# Mutations in a nanobody directed at a pectinesterase inhibitor domain

The target is a pectinesterase inhibitor domain-containing protein from rosids: MATTVLKNATDNLNYIEGLIKQTPDPQQERALADCAELYIPVVKYVLPQAIEALSRGHYGFAKYNIADVGKQADNCEKGFSGSSAKSPLTDRNKLVRNLSDIVVAIINVLVKG

The starting binder is a 119-residue nanobody (VHH): QVQLVESGGGLVQAGGSLRLSCAASGSIDKRIIGGWYRQAPGKQRELVATIYSSGNTDYADSVKGRFTISRDNAKNTVYLQMNSLKPEDTAVYYCRHLLYLGGTLDLYWGQGTQVTVSS

Predicted starting complex, target first:
């Protein structure tokens, strides 16, 4: 499950990069650039570190980092609220958030069981 | 590889001014975000100012009206003009950029420059 979060976050970052290259609108570029700034550490450091922590049984550290991924997906989406155009990332951000929440719930079950 | 090098830090009296520079040490394809962060002793690192490729800027509330972020694209340099400095502005200042380099979008950090504001 945590590797599925990483795959979807990576797909979102690639999609964001493509949109940045093609958008003529400065307001949309700003919002997309902010999202890239949020997703890059998620893909490069946060999720790989959480996946490593899960493999070692460090469930508290893994849970904290995966919950942070969901928060960054929400923050990316919020950056479009001042734009005249609808967010191009809504469904993608929701998926990352939902998958992150599922993984956190699974970790909570593992710790209690 | 690109390195970001900060300069312009130092000791200054309250009410004084400093100009920080952040130069990229290599060729970059495009700077998407230029930004400054600061970290005071025992505090979390905080965002100070951002400049986007469009030219739009954002500032932390604590520095609005006193600090100005700007850029010189020909020199691959981002600046932070800090006026009306207060002891609370004492921190290590880091630049952070979102850059295209070799077709890849990534984040880069500088090593930091100390700013000390004495009363």
């Amino acid at each position: 499950m945590a590797t599925t979060v990483l795959k979807n976050a990576t797909d979102n970052l690639n999609y964001i990069e493509g949109l940045i290259k093609q958008t003529p609108d400065p307001q949309q570029e700003r919002a997309l650039a902010d999202c890239a700034e949020l997703y890059i550490p998620v893909v490069k450091y946060v999720l790989p570190q959480a996946i490593e922590a899960l493999s070692r049984g460090h469930y508290g550290f893994a849970k904290y980092n995966i919950a942070d991924v969901g928060k960054q997906a929400d923050n990316c989406e919020k950056g479009f609220s001042g734009s005249s155009a609808k967010s191009p990332l809504t469904d993608r951000n929701k998926l990352v958030r939902n998958l992150s929440d599922i993984v956190v719930a699974i970790i909570n079950v593992l710790v209690k069981g | 590889q690109v390195q970001l090098v900060e300069s312009g830090g130092g000791l200054v009296q309250a009410g004084g001014s400093l100009r920080l520079s952040c130069a990229a040490s290599g060729s970059i394809d495009k700077r998407i975000i230029g930004g400054w962060y600061r970290q005071a002793p025992g505090k979390q690192r905080e965002l100070v100012a951002t400049i986007y490729s469009s030219g739009n800027t954002d500032y932390a509330d604590s520095v609005k009206g006193r600090f100005t972020i700007s850029r010189d694209n020909a020199k691959n340099t981002v600046y932070l003009q800090m006026n009306s400095l207060k002891p609370e502005d004492t921190a290590v200042y880091y630049c952070r950029h979102l850059l295209y380099l070799g077709g890849t979008l990534d984040l880069y950090w500088g090593q930091g420059t100390q700013v000390t504001v004495s009363s």

The site is helical. On the target, acidic Glu17, Glu29, Asp34 and Glu37 and basic Lys21, Arg30 and Lys44 accompany nonpolar Ile20, Pro26, Ala33, Ala36 and Ile40. All three of the nanobody's complementarity-determining regions (CDRs) meet this surface.

Every structure and binding outcome here is a computed prediction, not a measurement. Each mutant is compared with the parent sequence, meaning the best design so far. Residues are numbered sequentially, without an antibody numbering scheme.

## 1. Tyr52 to Asp

Binder Tyr52, in CDR2, lies against target Arg30 and Asp34 and hydrogen-bonds to the latter. The Asp mutant ranks about level with the parent sequence and is not kept. Asp52 forms a salt bridge with target Arg30, but binder Asp58 loses its own, and the bond to Asp34 disappears. Gains and losses appear to cancel.

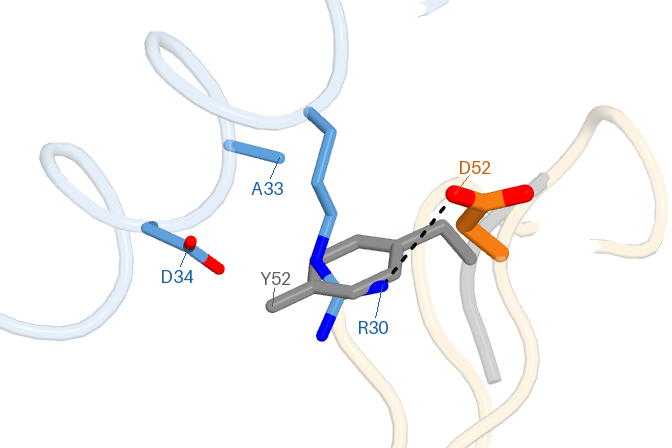
Tyr52 to Asp beside target Arg30, Ala33 and Asp34, with the old side chain gray, the new one orange and target residues blue. Throughout, dashed lines are the polar contacts of just the one model drawn; the description keeps to bonds found in a majority of the models.

## 2. Gly103 to Asn, Leu105 to Pro, Leu107 to Ser

In CDR3, Gly103 grazes target Lys21, Leu105 rests against Glu17, and Leu107 covers Glu37, Ile40 and Pro41. The mutant is predicted to bind far worse, and its position on the target is uncertain. Proline constrains the backbone and serine offers little nonpolar surface, but the three effects cannot be separated.

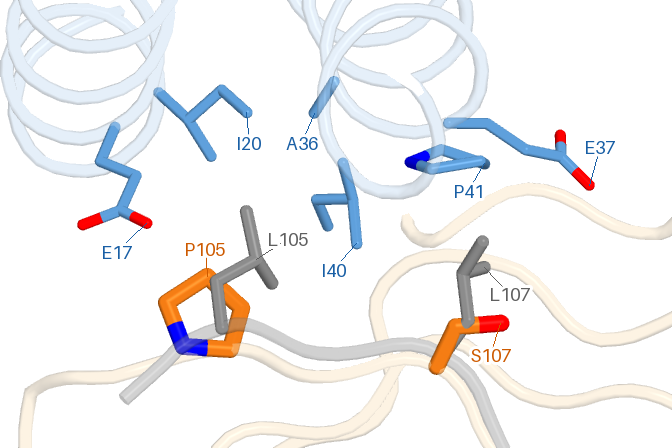
Leu105 to Pro and Leu107 to Ser, overlaid on the parent pose, near target Glu17, Glu37 and Ile40.

## 3. Tyr52 to Phe

This mutation removes the hydroxyl that binder Tyr52 offers to target Asp34. The mutant scores far below the parent sequence and cannot be placed reliably. A ring without a polar partner may suit these charged neighbors poorly, whereas Asp compensates with a salt bridge.

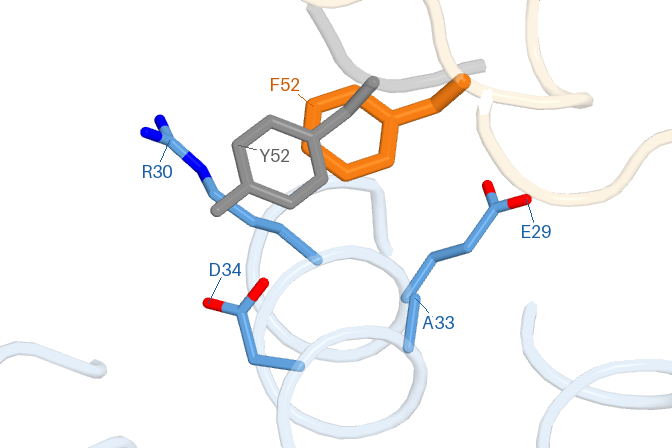
Tyr52 to Phe with target Glu29, Arg30, Ala33 and Asp34.

## 4. Arg96 to Tyr

Arg96, at the base of CDR3, leans on target Glu37 and forms a salt bridge with it. Tyrosine is predicted to destabilize the complex greatly, leaving no dependable binding geometry. Loss of the charge pair is the likely cause.

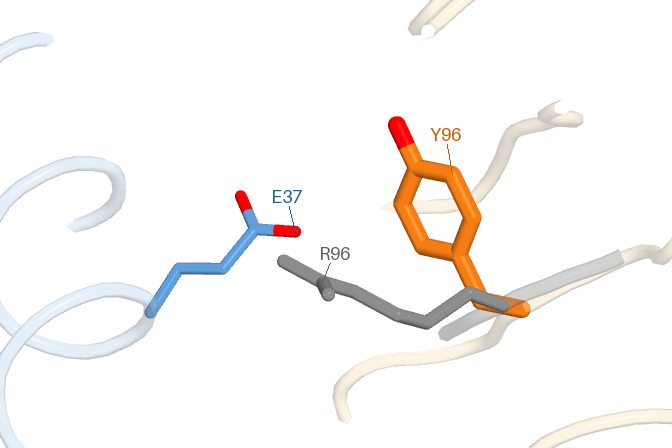
Arg96 to Tyr, overlaid on the parent pose, opposite target Glu37.

## 5. Ile32 to Tyr, Leu98 to Ile, Asp106 to Tyr

Ile32 in CDR1 brushes target Ile20 and Ala33. In CDR3, Leu98 contacts Ala33 and Asp106 pairs with Lys44. The mutant ranks far worse, with an unresolved interface. It gives up a salt bridge while reshaping nonpolar side chains, and either could contribute.

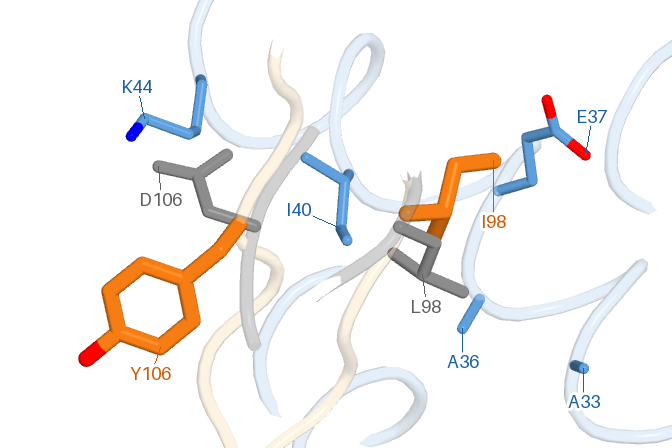
Leu98 to Ile and Asp106 to Tyr, overlaid on the parent pose, near target Ala33, Ala36 and Lys44.

## 6. Lys30 to Arg, Gly103 to Lys, Leu105 to Arg

Binder Lys30, in CDR1, forms a salt bridge with target Glu29, while Gly103 and Leu105 sit by target Lys21 and Glu17. Predicted binding is far worse, and no pose is trustworthy. The added positive charges might be repelled by Lys21, although no single mutation can be blamed.

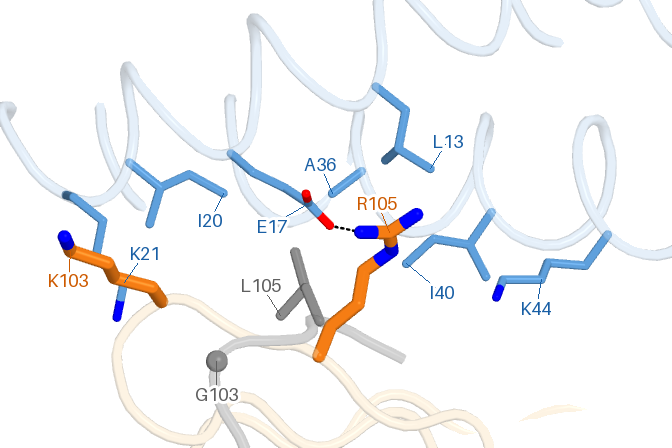
Leu105 to Arg and Gly103 to Lys with target Glu17, Ile20 and Lys21.

## 7. Asp106 to Tyr

Binder Asp106, the salt-bridge partner of target Lys44, now changes alone. The mutant scores below the parent sequence and docks ambiguously. Neutral tyrosine presumably cannot replace the charge pair. The drop is smaller than in mutant 5, suggesting that the other mutations there add to the cost.

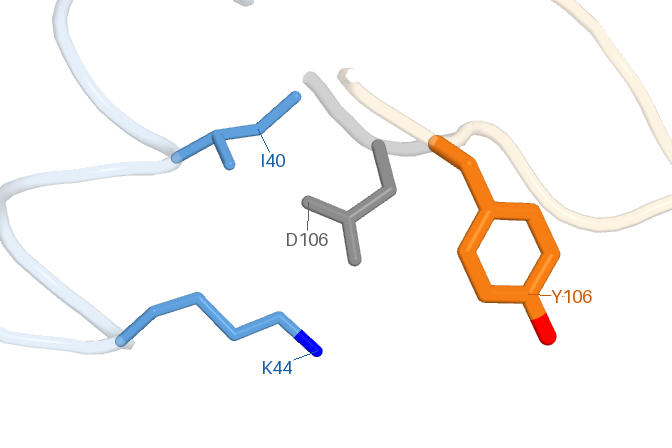
Asp106 to Tyr beside target Ile40 and Lys44.

## 8. Ile32 to Pro, Leu98 to Tyr, Leu105 to Tyr

Binder Ile32 and Leu98 both approach target Ala33, and Leu105 meets target Glu17. These mutations are together predicted to destabilize the complex severely, and the nanobody's placement is doubtful. The rings may crowd the helices, or proline may distort CDR1.

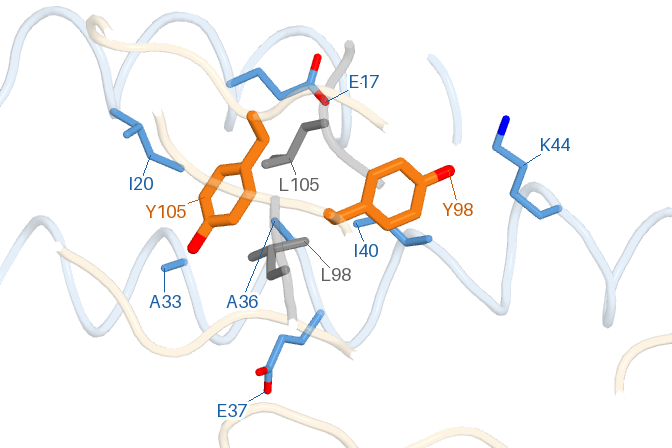
Leu105 to Tyr and Leu98 to Tyr near target Glu17, Ile20, Ala33 and Ile40.

## 9. Leu98 to Asp

Binder Leu98 makes a nonpolar contact with target Ala33. With Asp there, the design ranks far worse and has no well-defined pose. A carboxylate would be costly to bury against alanine, particularly with target Glu37 nearby.

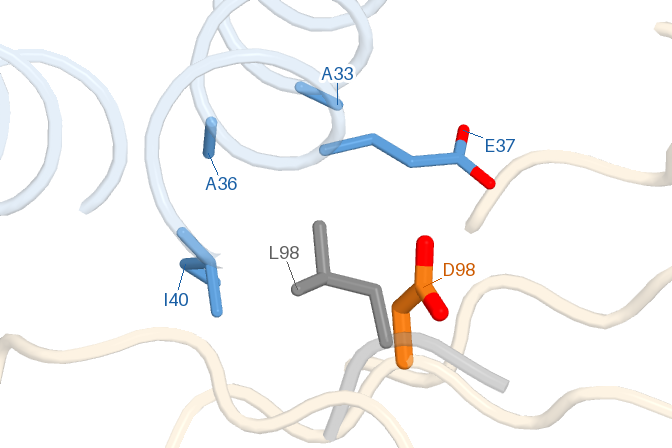
Leu98 to Asp, overlaid on the parent pose, with target Ala33, Ala36 and Glu37.

## 10. Tyr52 to Glu

Binder Tyr52, lying against target Arg30 and Asp34, is replaced by the longer acidic residue. The mutant is predicted to bind worse, in an uncertain orientation. Since Asp is tolerated, charge alone is an unlikely explanation; the extra methylene may bring the carboxylate too near Asp34.

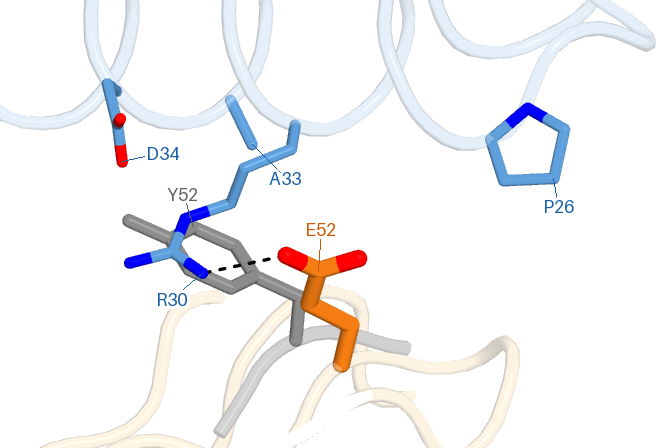
Tyr52 to Glu with target Pro26, Arg30, Ala33 and Asp34.

## 11. Ser53 to Lys, Leu98 to Tyr, Leu107 to Met

Ser53 in CDR2 hydrogen-bonds to target Glu29, while binder Leu98 and Leu107 cover the stretch from target Ala33 to Pro41. The mutant scores far below the parent sequence and yields no reliable contacts. The cause is not isolated, though every mutant lacking Leu98 has fared poorly.

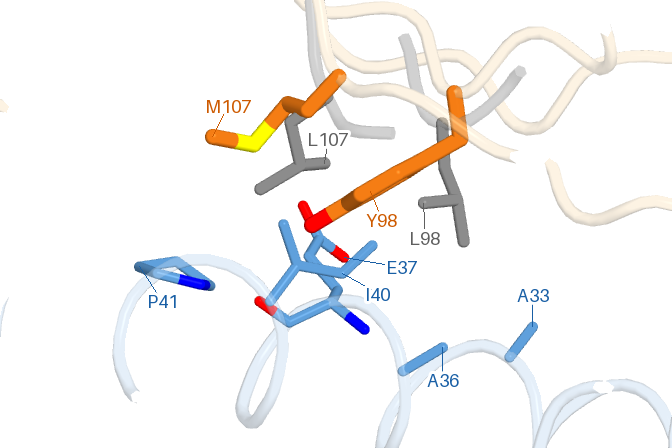
Leu98 to Tyr and Leu107 to Met, overlaid on the parent pose, near target Ala33, Glu37 and Ile40.

## 12. Asn56 to Gly

Asn56 in CDR2 only skims target Pro26. The Gly mutant is predicted to bind better and becomes the parent sequence. Gly56 makes no persistent target contact, and binder Asp106 keeps its salt bridge to target Lys44 but fits less closely against it. The contacts do not explain the gain; glycine may ease the CDR2 turn.

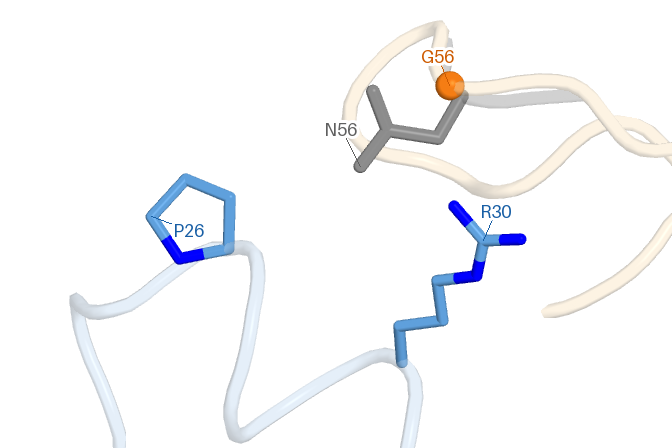
Asn56 to Gly near target Pro26 and Arg30.

## 13. Ile33 to Arg

Binder Ile33, in CDR1, rests against target Ala33 and Glu37. The Arg mutant ranks worse than the Gly56 parent sequence. Arg33 forms salt bridges with target Asp34 and Glu37 and a hydrogen bond to the backbone of target Arg30. However, binder Tyr52 loses its hold on Asp34, suggesting that the two side chains compete.

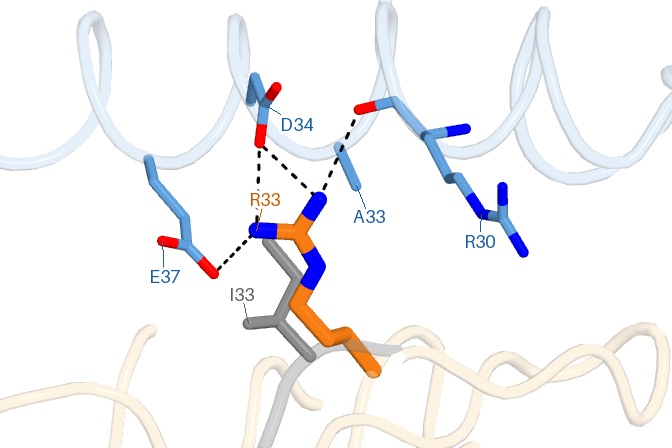
Ile33 to Arg with target Arg30, Ala33, Asp34 and Glu37.

## 14. Tyr52 to Phe with Gly56 present

Binder Tyr52 still hydrogen-bonds to target Asp34 in this parent sequence. Phenylalanine is again predicted to destabilize the complex greatly, with no credible pose. The repeated result suggests that the ring needs its hydroxyl here.

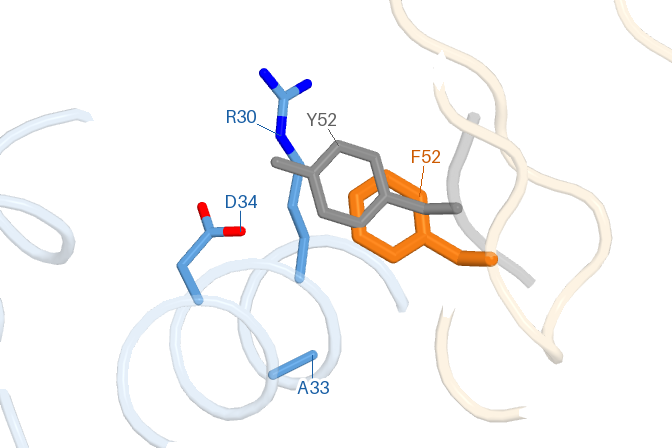
Tyr52 to Phe beside target Arg30, Ala33 and Asp34.

## 15. Tyr100 to Phe

Tyr100 in CDR3 hydrogen-bonds to the backbone of target Glu17 and lies along Lys21. The Phe mutant scores above the parent sequence and replaces it. Phe100 nestles against target Glu17, Ile20 and Lys21. Binder Ile32 also settles against Ile20, and the backbone of binder Gly103 gains a hydrogen bond to Lys21. Losing the hydroxyl probably lets the ring sit more snugly on this partly nonpolar patch.

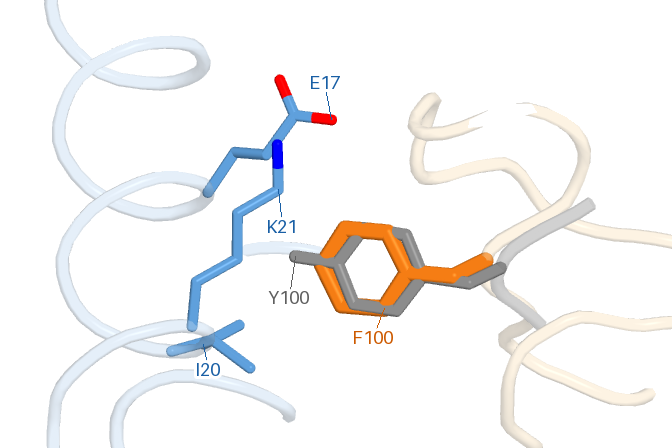
Tyr100 to Phe with target Glu17, Ile20 and Lys21.

## 16. Leu105 to Phe

Binder Leu105 now both touches target Glu17 and hydrogen-bonds to it through the backbone. The Phe mutant is predicted to bind far worse. Its ring reaches target Leu13, Glu17, Ile20, Ala36 and Ile40, but the hydrogen bond is gone. Broader contact may come at the price of displacing the loop.

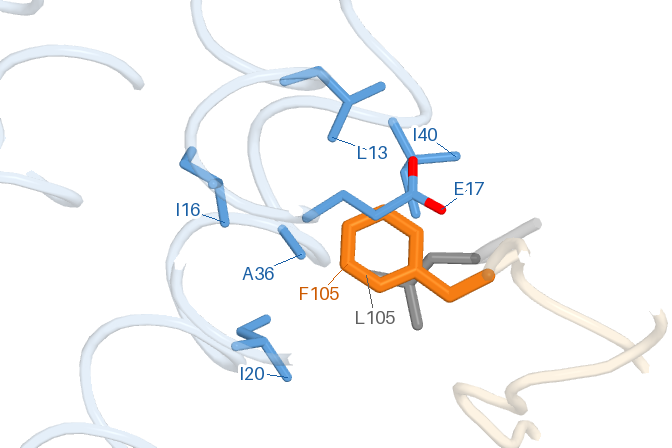
Leu105 to Phe among target Leu13, Glu17, Ile20, Ala36 and Ile40.

## 17. Ile33 to Arg, Ser54 to Gly, Thr104 to Asp

Binder Ile33 contacts target Ala33 and Glu37, Ser54 in CDR2 meets Pro26, and Thr104 in CDR3 grazes Glu17. The mutant ranks worse. Arg33 again bridges to target Asp34 and Glu37, while binder Tyr52 loses Asp34 and binder Asp58 loses target Arg30. Gly54 gives up the Pro26 contact, and Asp104 puts a like charge beside Glu17. Any of these could offset the new salt bridges.

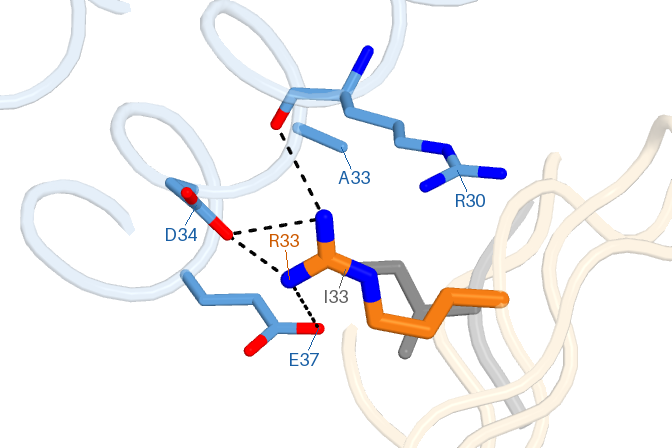
Ile33 to Arg near target Arg30, Ala33, Asp34 and Glu37.

## 18. Arg31 to Ile

Arg31 in CDR1 has no lasting contact with the target. The Ile mutant scores about the same as the parent sequence and is not kept. Ile31 also stays clear of the target, which probably explains the lack of effect.

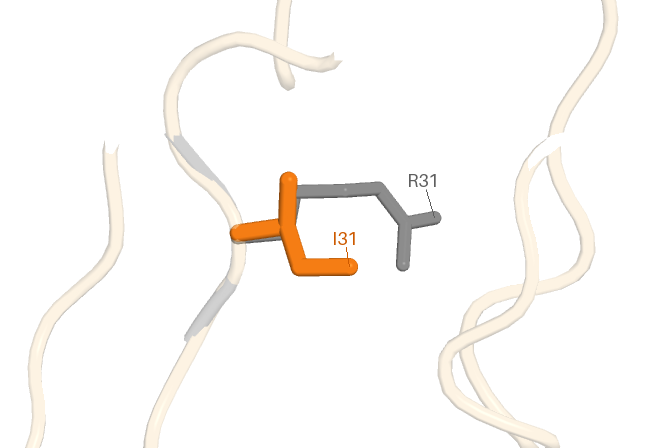
Arg31 to Ile, with no target residue close enough to draw.

## 19. Arg31 to Ile, Ile33 to Arg, Tyr52 to Asp

Binder Arg31 lies off the interface, Ile33 contacts target Ala33 and Glu37, and Tyr52 holds target Asp34. The combination is predicted to stabilize the complex and becomes the parent sequence. Arg33 pairs with target Asp34 and Glu37 and hydrogen-bonds to the backbone of target Arg30. Ile31 stays clear and Asp52 only brushes target Glu29, which gains contact with binder Ile32 but loses its salt bridge to binder Lys30.

None of these mutations helped alone, so they appear to cooperate. Replacing the bulky Tyr52 plausibly frees Asp34 for Arg33, though a role for Ile31 cannot be excluded.

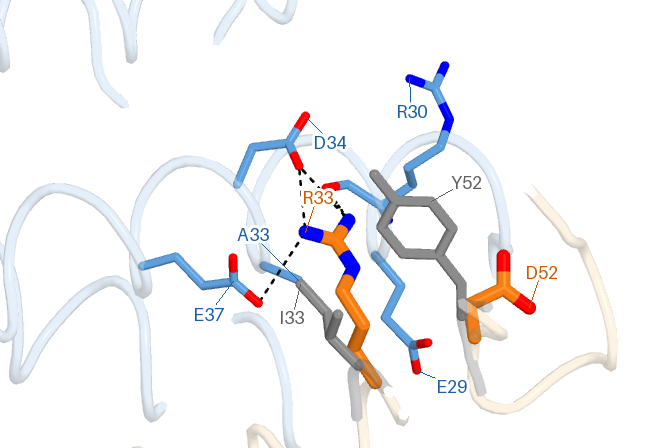
Ile33 to Arg and Tyr52 to Asp with target Glu29, Arg30, Asp34 and Glu37.

## The resulting design

The best design overall is mutant 19: QVQLVESGGGLVQAGGSLRLSCAASGSIDKIIRGGWYRQAPGKQRELVATIDSSGGTDYADSVKGRFTISRDNAKNTVYLQMNSLKPEDTAVYYCRHLLFLGGTLDLYWGQGTQVTVSS

It carries Arg31 to Ile, Ile33 to Arg, Tyr52 to Asp, Asn56 to Gly and Tyr100 to Phe. It ranks far better than the starting nanobody, and its interface is predicted with confidence.

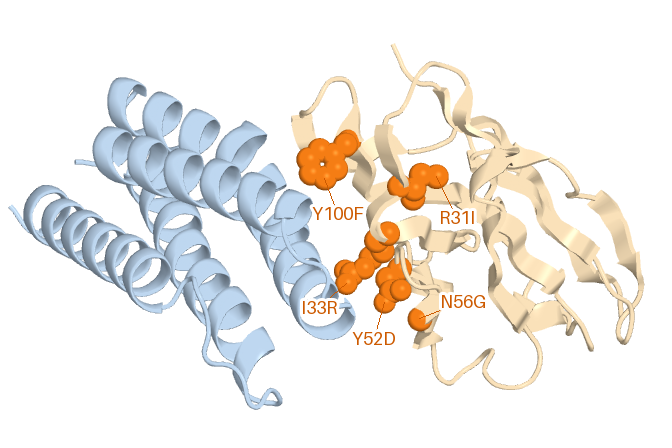
The final complex, with the target pale blue, the binder pale orange and the mutated side chains as orange spheres.

## What the target wants from a binder

The predictions favor complementary charges alongside modestly sized nonpolar side chains. Binder Arg96 and Arg33 answer the acidic patch of target Asp34 and Glu37, and binder Asp106 answers target Lys44. Arg33 is favored only in the combination that replaces Tyr52 with Asp; with Ile33, position 52 accepts Tyr or Asp.

Target Ile20 and its neighbors suit Phe at binder position 100, supported by Ile32. Leucines at binder positions 98, 105 and 107 cover target Ala33 and Ala36, Glu17, and Glu37 and Ile40, respectively, although Leu107 was never changed alone. In CDR2, Ser53 bonds to target Glu29, Ser54 meets target Pro26, and Gly is preferred to Asn at 56.

The predictions disfavor Phe or Glu at binder position 52, Tyr in place of the charges at 96 or 106, Asp at 98 and an aromatic ring at 105. Added contacts can fail to help when they displace existing ones, so neighboring positions are best considered together.